# A helical minibinder on a TonB C-terminal domain

The binder covers a surface where a helical stretch of the target lies beside its C-terminal strand and nearby loops, mixing small hydrophobic side chains with polar ones and several arginines. The target is a TonB C-terminal domain-containing protein from Betaproteobacteria.

Target sequence: MLRAIGRQLDEEAAQRDATSTAEPPPNSLPLSLSTARRVRLWGRTDPNAELVAYAEAWARKIQLNTAVDTVRDIAARPHTPPMVTVSVRSDGSVESVTFVVSSGVPEVDEAIRRIVENQRPYPAFPPALARDVDVMEIRRTWYFDAAVRLH

Starting binder, 92 residues: RRRLRRRLRRLFRRLFRLLRRLRRADGKERKRIERQIRETYIDIYDALEEYGGDEAVRRADPQLRELFRQYFLGEISLEEFERRVKKVLKKL

Structure prediction before any mutation:
């Protein structure tokens, strides 16, 4: 394993041994880490300006750094603009990439995963944001024409 | 709408200058210009989105999007791209 196939199997084998009686030991986990404080930013607006500022900078990095040849290859394939949630941890690492609406073309969806993967590392959350948020779910529709655009 | 049209003309002039420079650029200069082109392109679409409730903008948006696609896929020349963009902007 992990069936590195990177999936939600969530290491079932190891997980099975740990959860054979249902719940993990109370003091085996950091209580505030990664799973406790999630926020969703669907689209480009939110009352919390810190979320918006981070997500705009995050999306801008992808938009500016995706090579022309990569965009051209994707744009040349007929596809539905996919809606993608990228979950980003407070340290800037990517927790997951979820296709809420697939492009309908596996090669396009995989290229999007590669675009996200290839532009690591992402900035950590600013301290004010990291104080309250462990994971930000950034959901955007991806368009490919002269550049990649995340809306 | 008049402010948007002025802003778009400025952005497209910058875009066309960068595209002409790209033809002669190589190495690190080429990569720098390519990044500036992407930045200008994104700024154009941010401007269009700001006025996305306007009927003329909603009509222009898909036309510009298609012209961008055609140019960047090599289906039309830079000169034809510039000519057609100017036509679309006149209708704003």
């Amino acid at each position: 394993m992990l069936r590195a196939i990177g999936r939600q199997l969530d290491e079932e084998a190891a997980q099975r041994d740990a959860t054979s009686t249902a719940e993990p030991p109370p003091n085996s986990l950091p209580l505030s880490l990664s799973t406790a404080r999630r926020v969703r930013l669907w689209g480009r607006t939110d009352p919390n300006a810190e979320l918006v500022a981070y997500a705009e900078a995050w999306a801008r990095k992808i938009q500016l750094n995706t090579a022309v040849d990569t965009v051209r290859d994707i744009a040349a394939r007929p596809h539905t603009p996919p809606m993608v949630t990228v979950s980003v941890r407070s340290d800037g690492s990517v927790e997951s990439v979820t296709f809420v609406v697939s492009s309908g073309v596996p090669e396009v969806d995989e290229a999007i995963r590669r675009i996200v993967e290839n532009q690591r590392p992402y900035p950590a959350f600013p301290p004010a944001l990291a104080r309250d948020v462990d994971v930000m779910e950034i959901r955007r529709t991806w368009y490919f024409d002269a550049a990649v655009r995340l809306h | 709408r008049r402010r948007l049209r002025r802003r778009l003309r400025r952005l497209f002039r910058r875009l066309f200058r960068l595209l002409r420079r790209l033809r002669r650029a190589d190495g690190k200069e080429r990569k720098r210009i390519e990044r500036q082109i992407r930045e200008t392109y994104i700024d154009i679409y941010d401007a269009l989105e700001e006025y996305g409730g306007d009927e003329a903008v909603r009509r222009a948006d898909p036309q510009l999007r298609e012209l961008f696609r055609q140019y960047f896929l090599g289906e039309i020349s830079l000169e034809e791209f510039e000519r057609r963009v100017k036509k679309v902007l006149k209708k704003l």

All structures and binding outcomes here are computed predictions, not measurements. Each mutant is made from and compared with the incumbent, the best design so far. Residues are the binder's unless attributed to the target.

## The second helix and its surroundings

Ile42 rests against the target's Gln63 and Leu64, while Glu49 forms a salt bridge with target Arg44 and a hydrogen bond with target His151. Does predicted binding rise after Ile42Met and Glu49Tyr?

Yes, it rises sharply, and this mutant becomes the incumbent. Met42 lies against target Gln63 and Tyr49 against target His151. Elsewhere, Asp61 gains a salt bridge with target Arg149, and Arg69 meets target Asp145. Flexible methionine and a broad ring may fit the surface better, though their contributions cannot be separated.

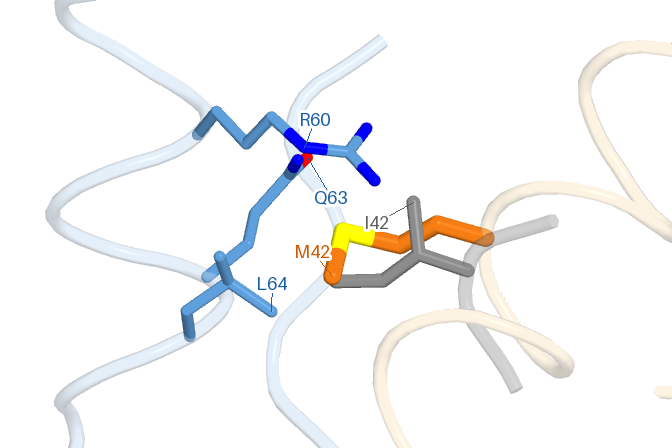
Ile42Met beside target Arg60, Gln63 and Leu64, with the old side chain gray, the new one orange and target residues blue. Only one of the repeated predictions is pictured each time, with dashes for its possible hydrogen bonds; the description keeps to bonds found in a majority of the models.

Tyr41 lies across the target's Asp145, Ala146, Ala147 and Arg149, hydrogen bonding to Asp145 and Arg149. Met42 and Tyr49 touch target Gln63 and His151. Is it true that Tyr41Arg, Met42Ile and Tyr49Glu would favor modelled binding?

No, they strongly disfavor it, leaving no reliable placement on the target. Positions 42 and 49 revert to their starting residues, and Arg41 may also be repelled by target Arg149.

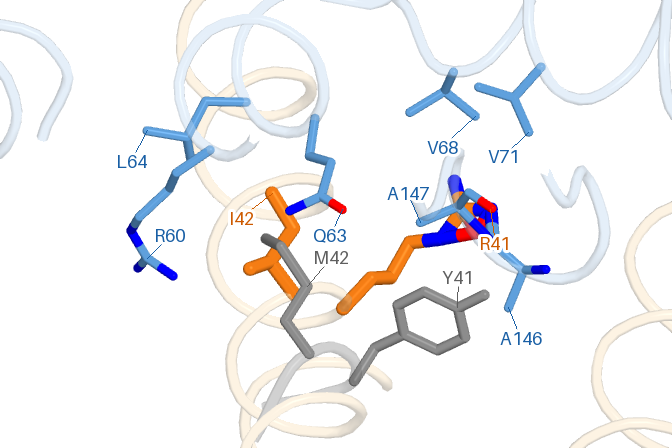
Tyr41Arg and Met42Ile near target Gln63, Leu64, Ala146 and Ala147.

At those same contacts, can Tyr41Met, Met42Ile and Tyr49Asp be regarded as beneficial for predicted binding?

No, they are highly detrimental, and the binder's position becomes uncertain. Losing both tyrosines plausibly removes broad packing surfaces that methionine and aspartate cannot replace.

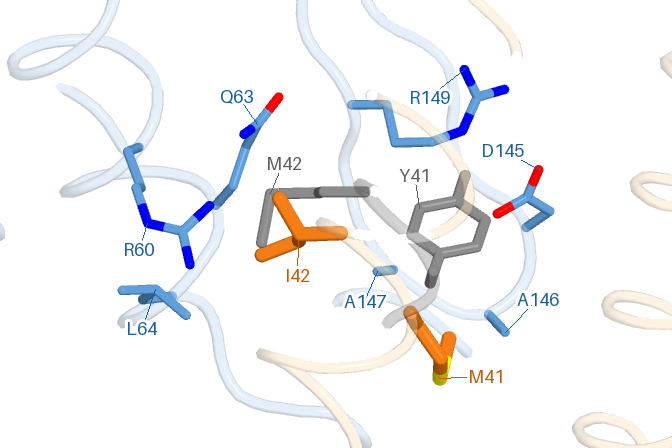
Tyr41Met and Met42Ile near target Gln63, Leu64, Asp145 and Arg149.

Arg38 hydrogen bonds to the backbone of target Leu64 and touches that residue and target Ala147. In the third helix, Arg65 meets target Tyr143, near the like charge of target Arg149. Is binding expected to rise after Arg38Ala and Arg65Lys?

No, it is expected to fall steeply, and no dependable complex emerges. Lysine keeps the charge whereas alanine cannot make the side-chain hydrogen bond, so position 38 is the likelier cause.

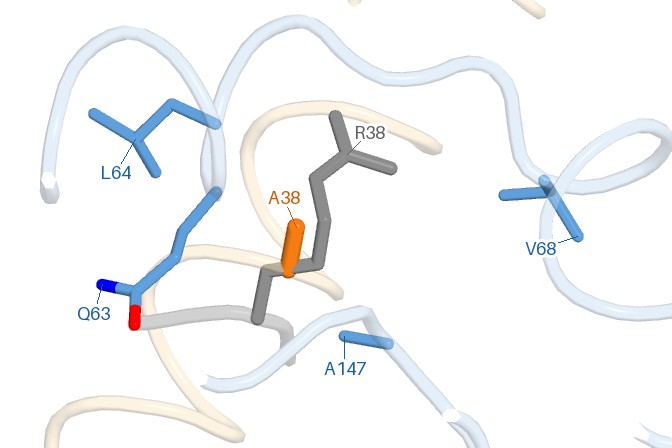
Arg38Ala among target Gln63, Leu64, Val68 and Ala147.

Asp43 only grazes target Arg60. Would Asp43Ser favor predicted binding?

No, it is about the same, and Asp43 stays. Serine finds no lasting partner, and Tyr41 stops packing against target Arg149. The negative charge here seems to contribute little.

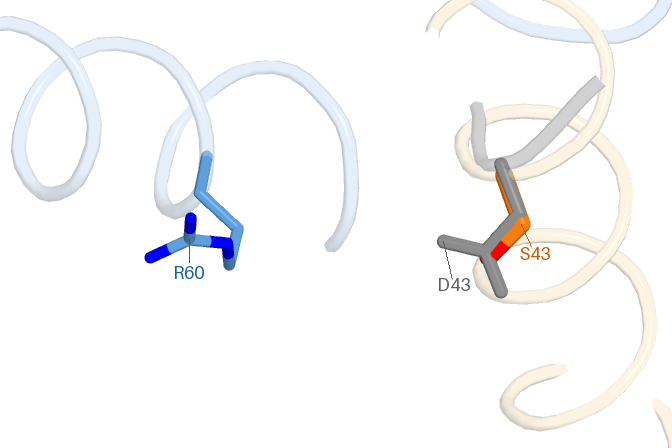
Asp43Ser beside target Arg60.

Tyr41 covers the target's loop from Asp145 to Ala147, and Tyr49 touches target His151. Can Tyr41Leu with Tyr49Gln be considered helpful to modelled binding?

No, the pair is very harmful, and the binder has no clear placement. Again both rings are gone, suggesting that at least one matters.

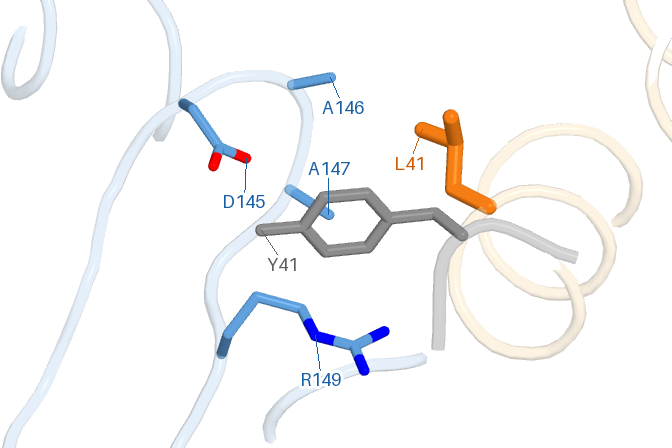
Tyr41Leu beside target Asp145, Ala146, Ala147 and Arg149.

Tyr45 leans on target Arg149. Does computed binding rise after Tyr45Trp?

Yes, it rises, and the change is carried forward. Trp45 keeps that partner, Met42 adds target Arg60, and Phe72 adds target Val68 and Val71, although Tyr41 loses its hydrogen bond to target Arg149. The larger, electron-rich ring probably offers the arginine a better face to lie against.

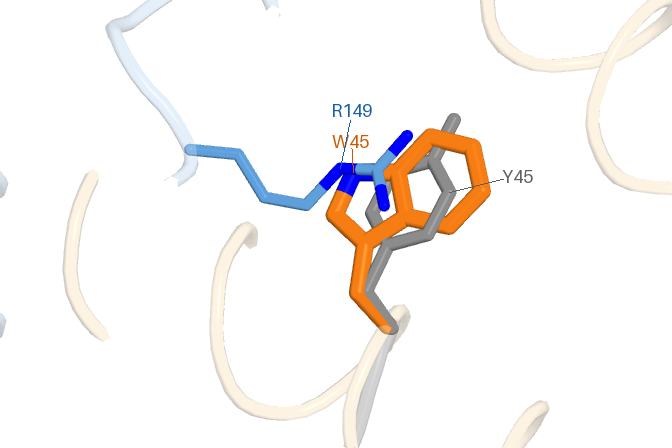
Tyr45Trp beside target Arg149.

Arg38 now hydrogen bonds to the target's backbone at Leu64 and Thr66, Met42 touches target Arg60, Gln63 and Leu64, and Tyr49 meets target His151. Is it true that Arg38Met, Met42Val and Tyr49Trp would favor predicted binding?

No, they heavily disfavor it, with no trustworthy arrangement of the chains. Methionine cannot reproduce arginine's hydrogen bonds and valine has less reach than methionine, but any of the changes could be responsible.

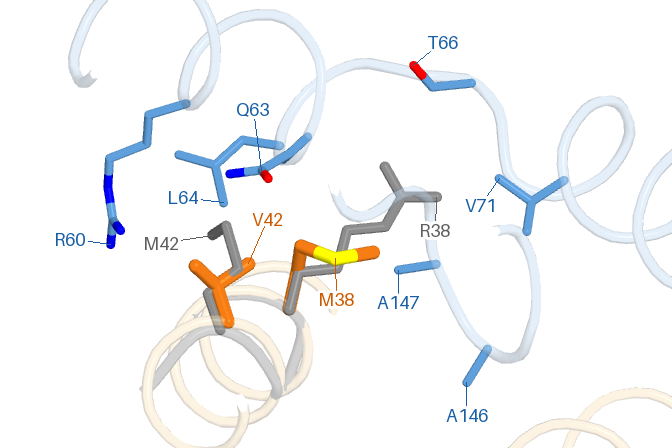
Arg38Met and Met42Val, laid onto the earlier design's pose, near target Arg60, Gln63, Leu64 and Thr66.

## The first and third helices

Leu22, in the first helix, has no persistent contact with the target. Can Leu22Ala be regarded as beneficial for modelled engagement?

No, it is severely detrimental. Ala22 has no persistent contact either, so the interface does not explain the result. Leucine may support the binder's own fold.

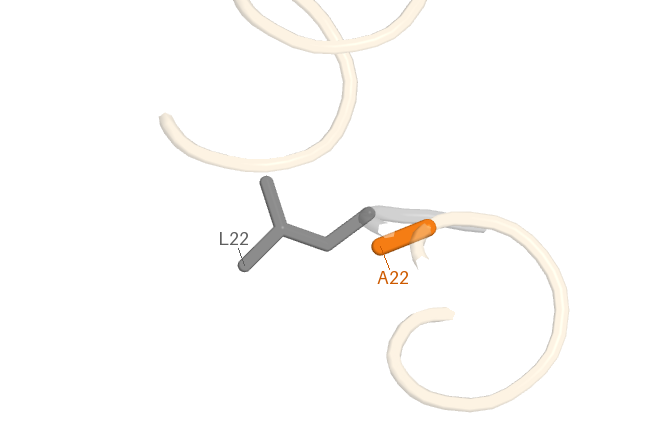
Leu22Ala, with no target residue close enough to be drawn.

Leu22 lies off the interface, while Arg69 in the third helix touches target Asp145. Does predicted binding rise after Leu22Ala and Arg69Pro?

No, it drops a long way, and the binding position is unresolved. Leu22Ala alone could account for this, though proline may also distort the helix.

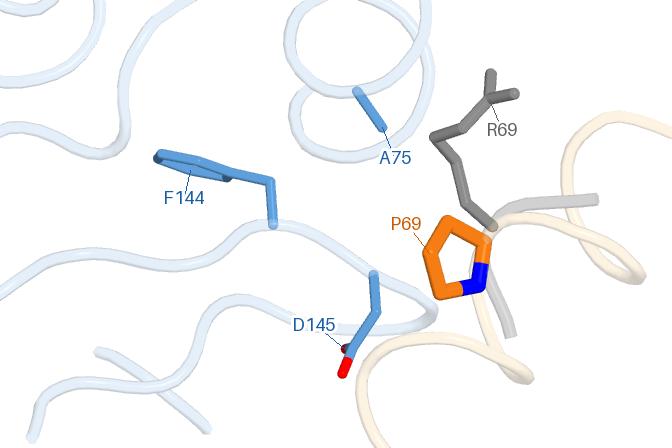
Arg69Pro near target Ala75, Phe144 and Asp145.

## Around the target's Asp145 loop

Tyr41 covers this loop, Met42 meets the target's helix around Gln63, and Phe72 spans the target's Val68, Val71, Arg72, Asp145 and Ala146. Would Tyr41Leu, Met42Asp and Phe72Val favor computed binding?

No, they greatly disfavor it, and the binder sits differently. Leu41 meets target Thr45, Asp42 meets target Trp42, and Val72 meets target Pro47, Ala49 and Val52. Smaller side chains and a new charge probably spoil the original fit.

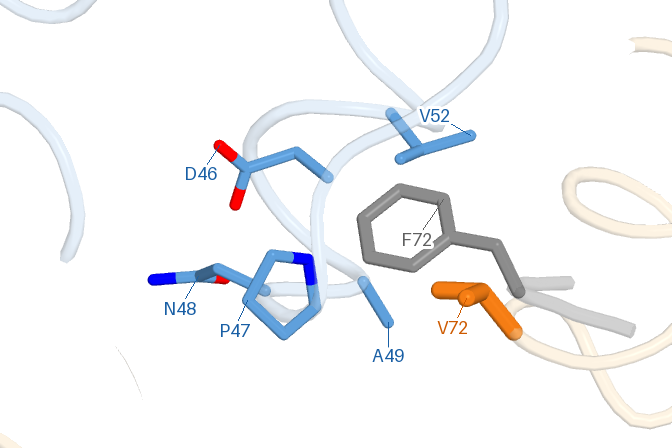
Phe72Val, with the old binder laid onto the new pose, near target Pro47, Ala49 and Val52.

Arg38 bonds to the target's backbone, Glu39 brushes target Arg60 and Leu64, and Arg69 touches target Asp145. Can Arg38Met, Glu39Asp and Arg69Met be expected to benefit binding?

No, they are predicted to do major harm, and no convincing complex forms. The loss of Arg38's hydrogen bonds is again a plausible cause, although it is not isolated.

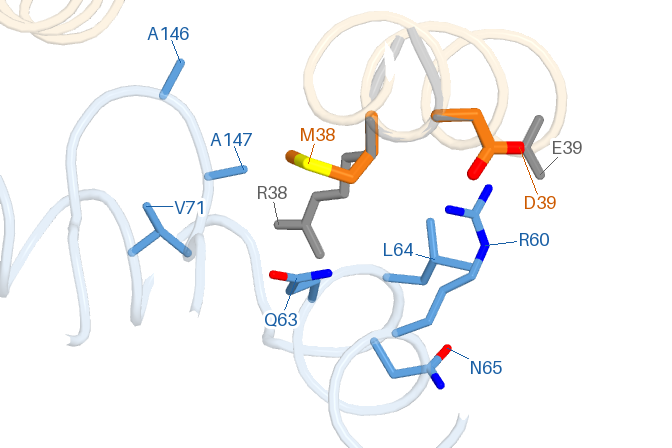
Arg38Met and Glu39Asp, laid onto the earlier design's pose, near target Arg60, Leu64 and Asn65.

Arg65 touches target Tyr143 and sits near positively charged target Arg149. Does modelled binding rise after Arg65Ser?

No, it stays roughly flat, and Arg65 is retained. Ser65 hydrogen bonds to target Asp145 and Arg149, while Arg69 and Leu73 gain contact with target Ala75 and Arg72, respectively. However, Met42 loses target Arg60 and Leu64, and Phe72 loses target Asp145. The gains and losses may cancel.

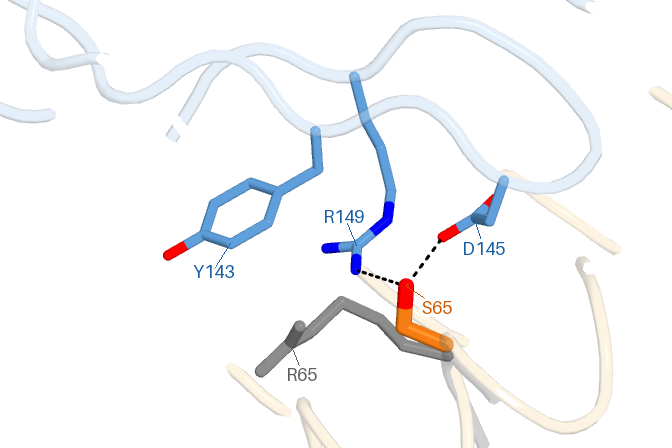
Arg65Ser beside target Tyr143, Asp145 and Arg149.

Tyr41 rests on the target's loop, Met42 on its helix, and Phe72 on both. Is it true that Tyr41Gly, Met42Arg and Phe72Met would favor predicted binding?

No, they strongly disfavor it, and the binder cannot be placed reliably. Glycine removes a packing surface and may loosen the helix, while Arg42 could repel target Arg60.

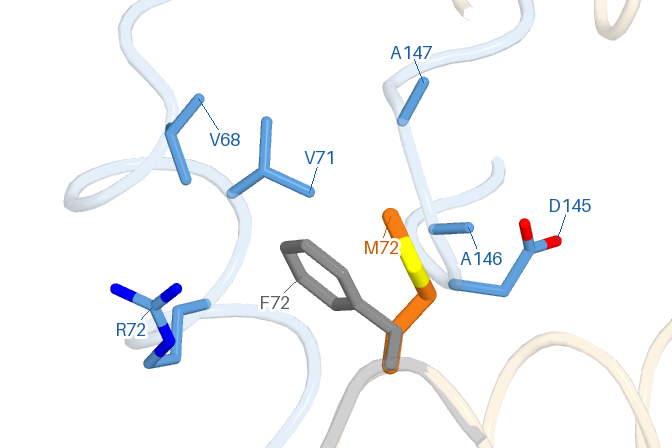
Phe72Met, laid onto the earlier design's pose, near target Val68, Val71, Arg72 and Ala146.

## The third helix and the periphery

Neither Leu22 nor Glu55, early in the third helix, holds a steady contact with the target. Can Leu22Ala with Glu55Pro be counted as beneficial for computed binding?

No, the pair is highly detrimental. Both positions remain off the interface. Tyr41 regains its hydrogen bond to target Arg149 and Tyr49 reaches target Arg44, but Asp61 loses its salt bridge and Leu73 leaves target Ala75. Since Leu22Ala is damaging alone, the proline need not be at fault.

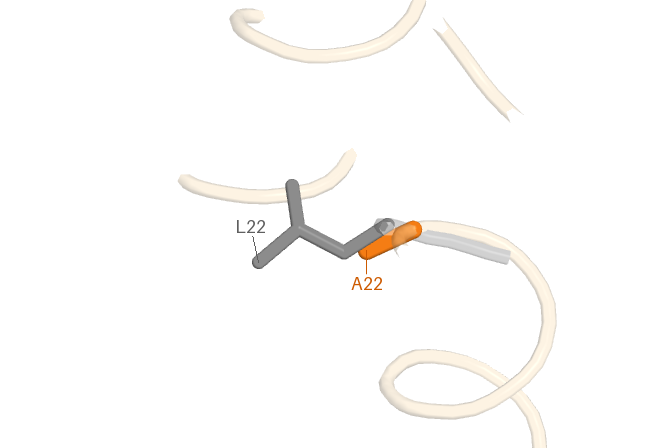
Leu22Ala, with no target residue within drawing range.

Glu55 and Ala56 lack lasting target contacts, whereas Phe72 spans the target's helix and Asp145 loop. Does predicted binding rise after Glu55Pro, Ala56Val and Phe72Leu?

Yes, it rises, and all three changes enter the incumbent. Leu72 sits against target Val71 and Arg72, with a backbone hydrogen bond to the latter. Arg35 gains a hydrogen bond to target Asn65, Arg38 reaches target Ala147, and Glu39 settles against target Leu64. Meanwhile, Arg38 loses its bond to target Thr66, and Tyr41 parts from target Asp145. Leucine may let the helices seat differently, and proline is often tolerated near a helix's start, but no single change can take the credit.

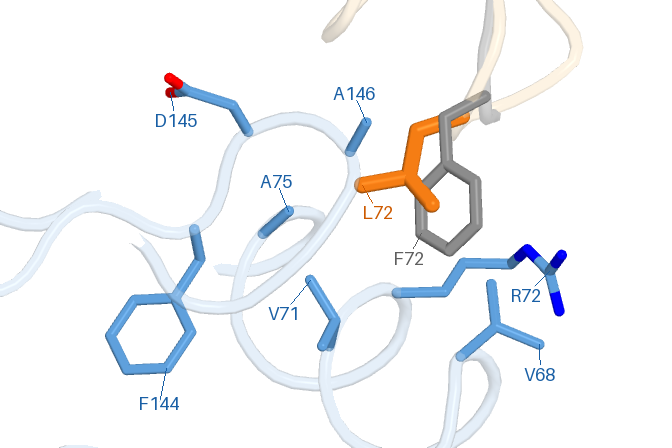
Phe72Leu among target Val68, Val71, Arg72 and Asp145.

Phe68 lies on target Asp145 and Ala146, and Leu72 on target Val71 and Arg72. Would Phe68Leu with Leu72Ile favor modelled binding?

No, they disfavor it greatly, leaving the complex ill defined. Removing the ring may weaken packing on the loop, and isoleucine's branch near the backbone may fit poorly.

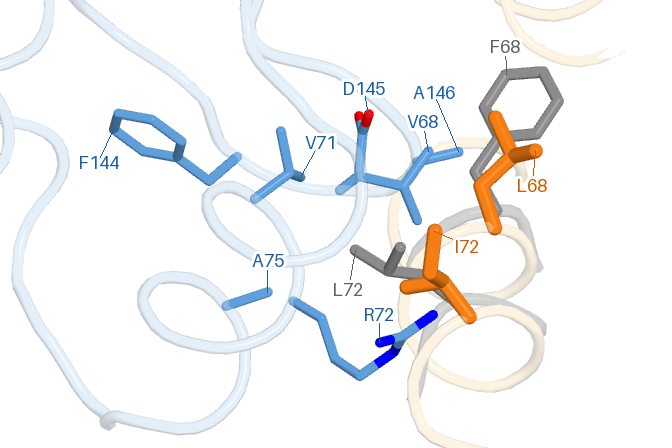
Leu72Ile and Phe68Leu near target Val71, Arg72, Asp145 and Ala146.

Tyr49 now touches target Arg44 and His151 and hydrogen bonds to target Thr45, while Phe68 covers target Asp145 and Ala146. Can Tyr49Glu with Phe68Leu be regarded as beneficial for predicted engagement?

No, the pair is detrimental. Glu49 forms a salt bridge with target Arg44 and still touches target His151, Leu68 keeps only target Ala146, and Arg65 gains a salt bridge with target Asp145. The new charge pairs apparently do not repay the lost aromatic packing.

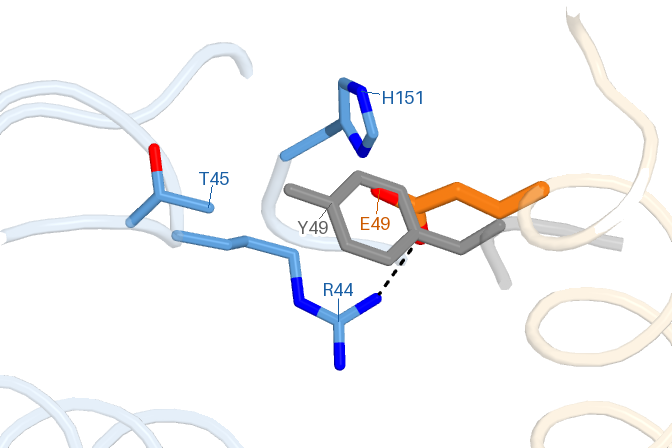
Tyr49Glu beside target Arg44, Thr45 and His151.

## The whole interface

The best design carries Ile42Met, Tyr45Trp, Glu49Tyr, Glu55Pro, Ala56Val and Phe72Leu. It is predicted to bind far better than the start, with a confidently modelled interface.

Final sequence: RRRLRRRLRRLFRRLFRLLRRLRRADGKERKRIERQIRETYMDIWDALYEYGGDPVVRRADPQLRELFRQYLLGEISLEEFERRVKKVLKKL

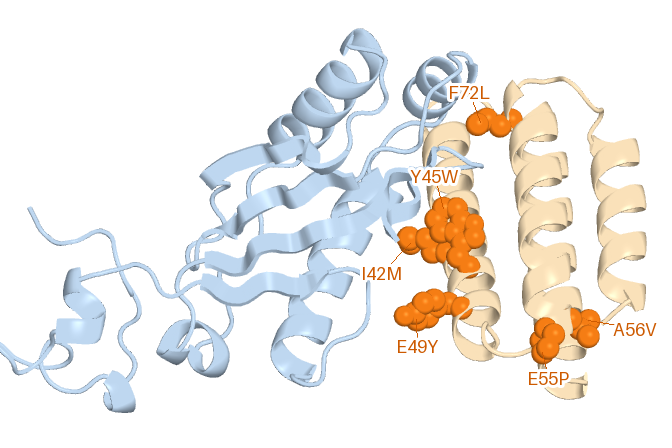
The final complex, with the target pale blue, the binder pale orange and side chains that differ from the start as orange spheres.

The predictions favor an aromatic face along the second helix: Tyr41 on target Ala146, Trp45 across target Ala147, Val148 and Arg149, and Tyr49 against target Arg44 and His151. Beside it, they favor flexible Met42 on the target's helix, with Arg38 and Arg35 supplying hydrogen bonds to the target's Leu64 backbone and Asn65. The third helix contributes hydrophobic side chains, with Phe68 on the target's Asp145 loop and Leu72 and Leu73 along the target's helix from Val71 to Ala76. Among these choices, only Trp45 is supported by a change made alone.

The predictions disfavor shrinking Leu22 to alanine, even though it lies off the interface, and combinations that remove Arg38, Tyr41 or Phe68. Despite the target's many arginines, they lean toward broad packing surfaces at positions 42 and 49 and away from acidic replacements there.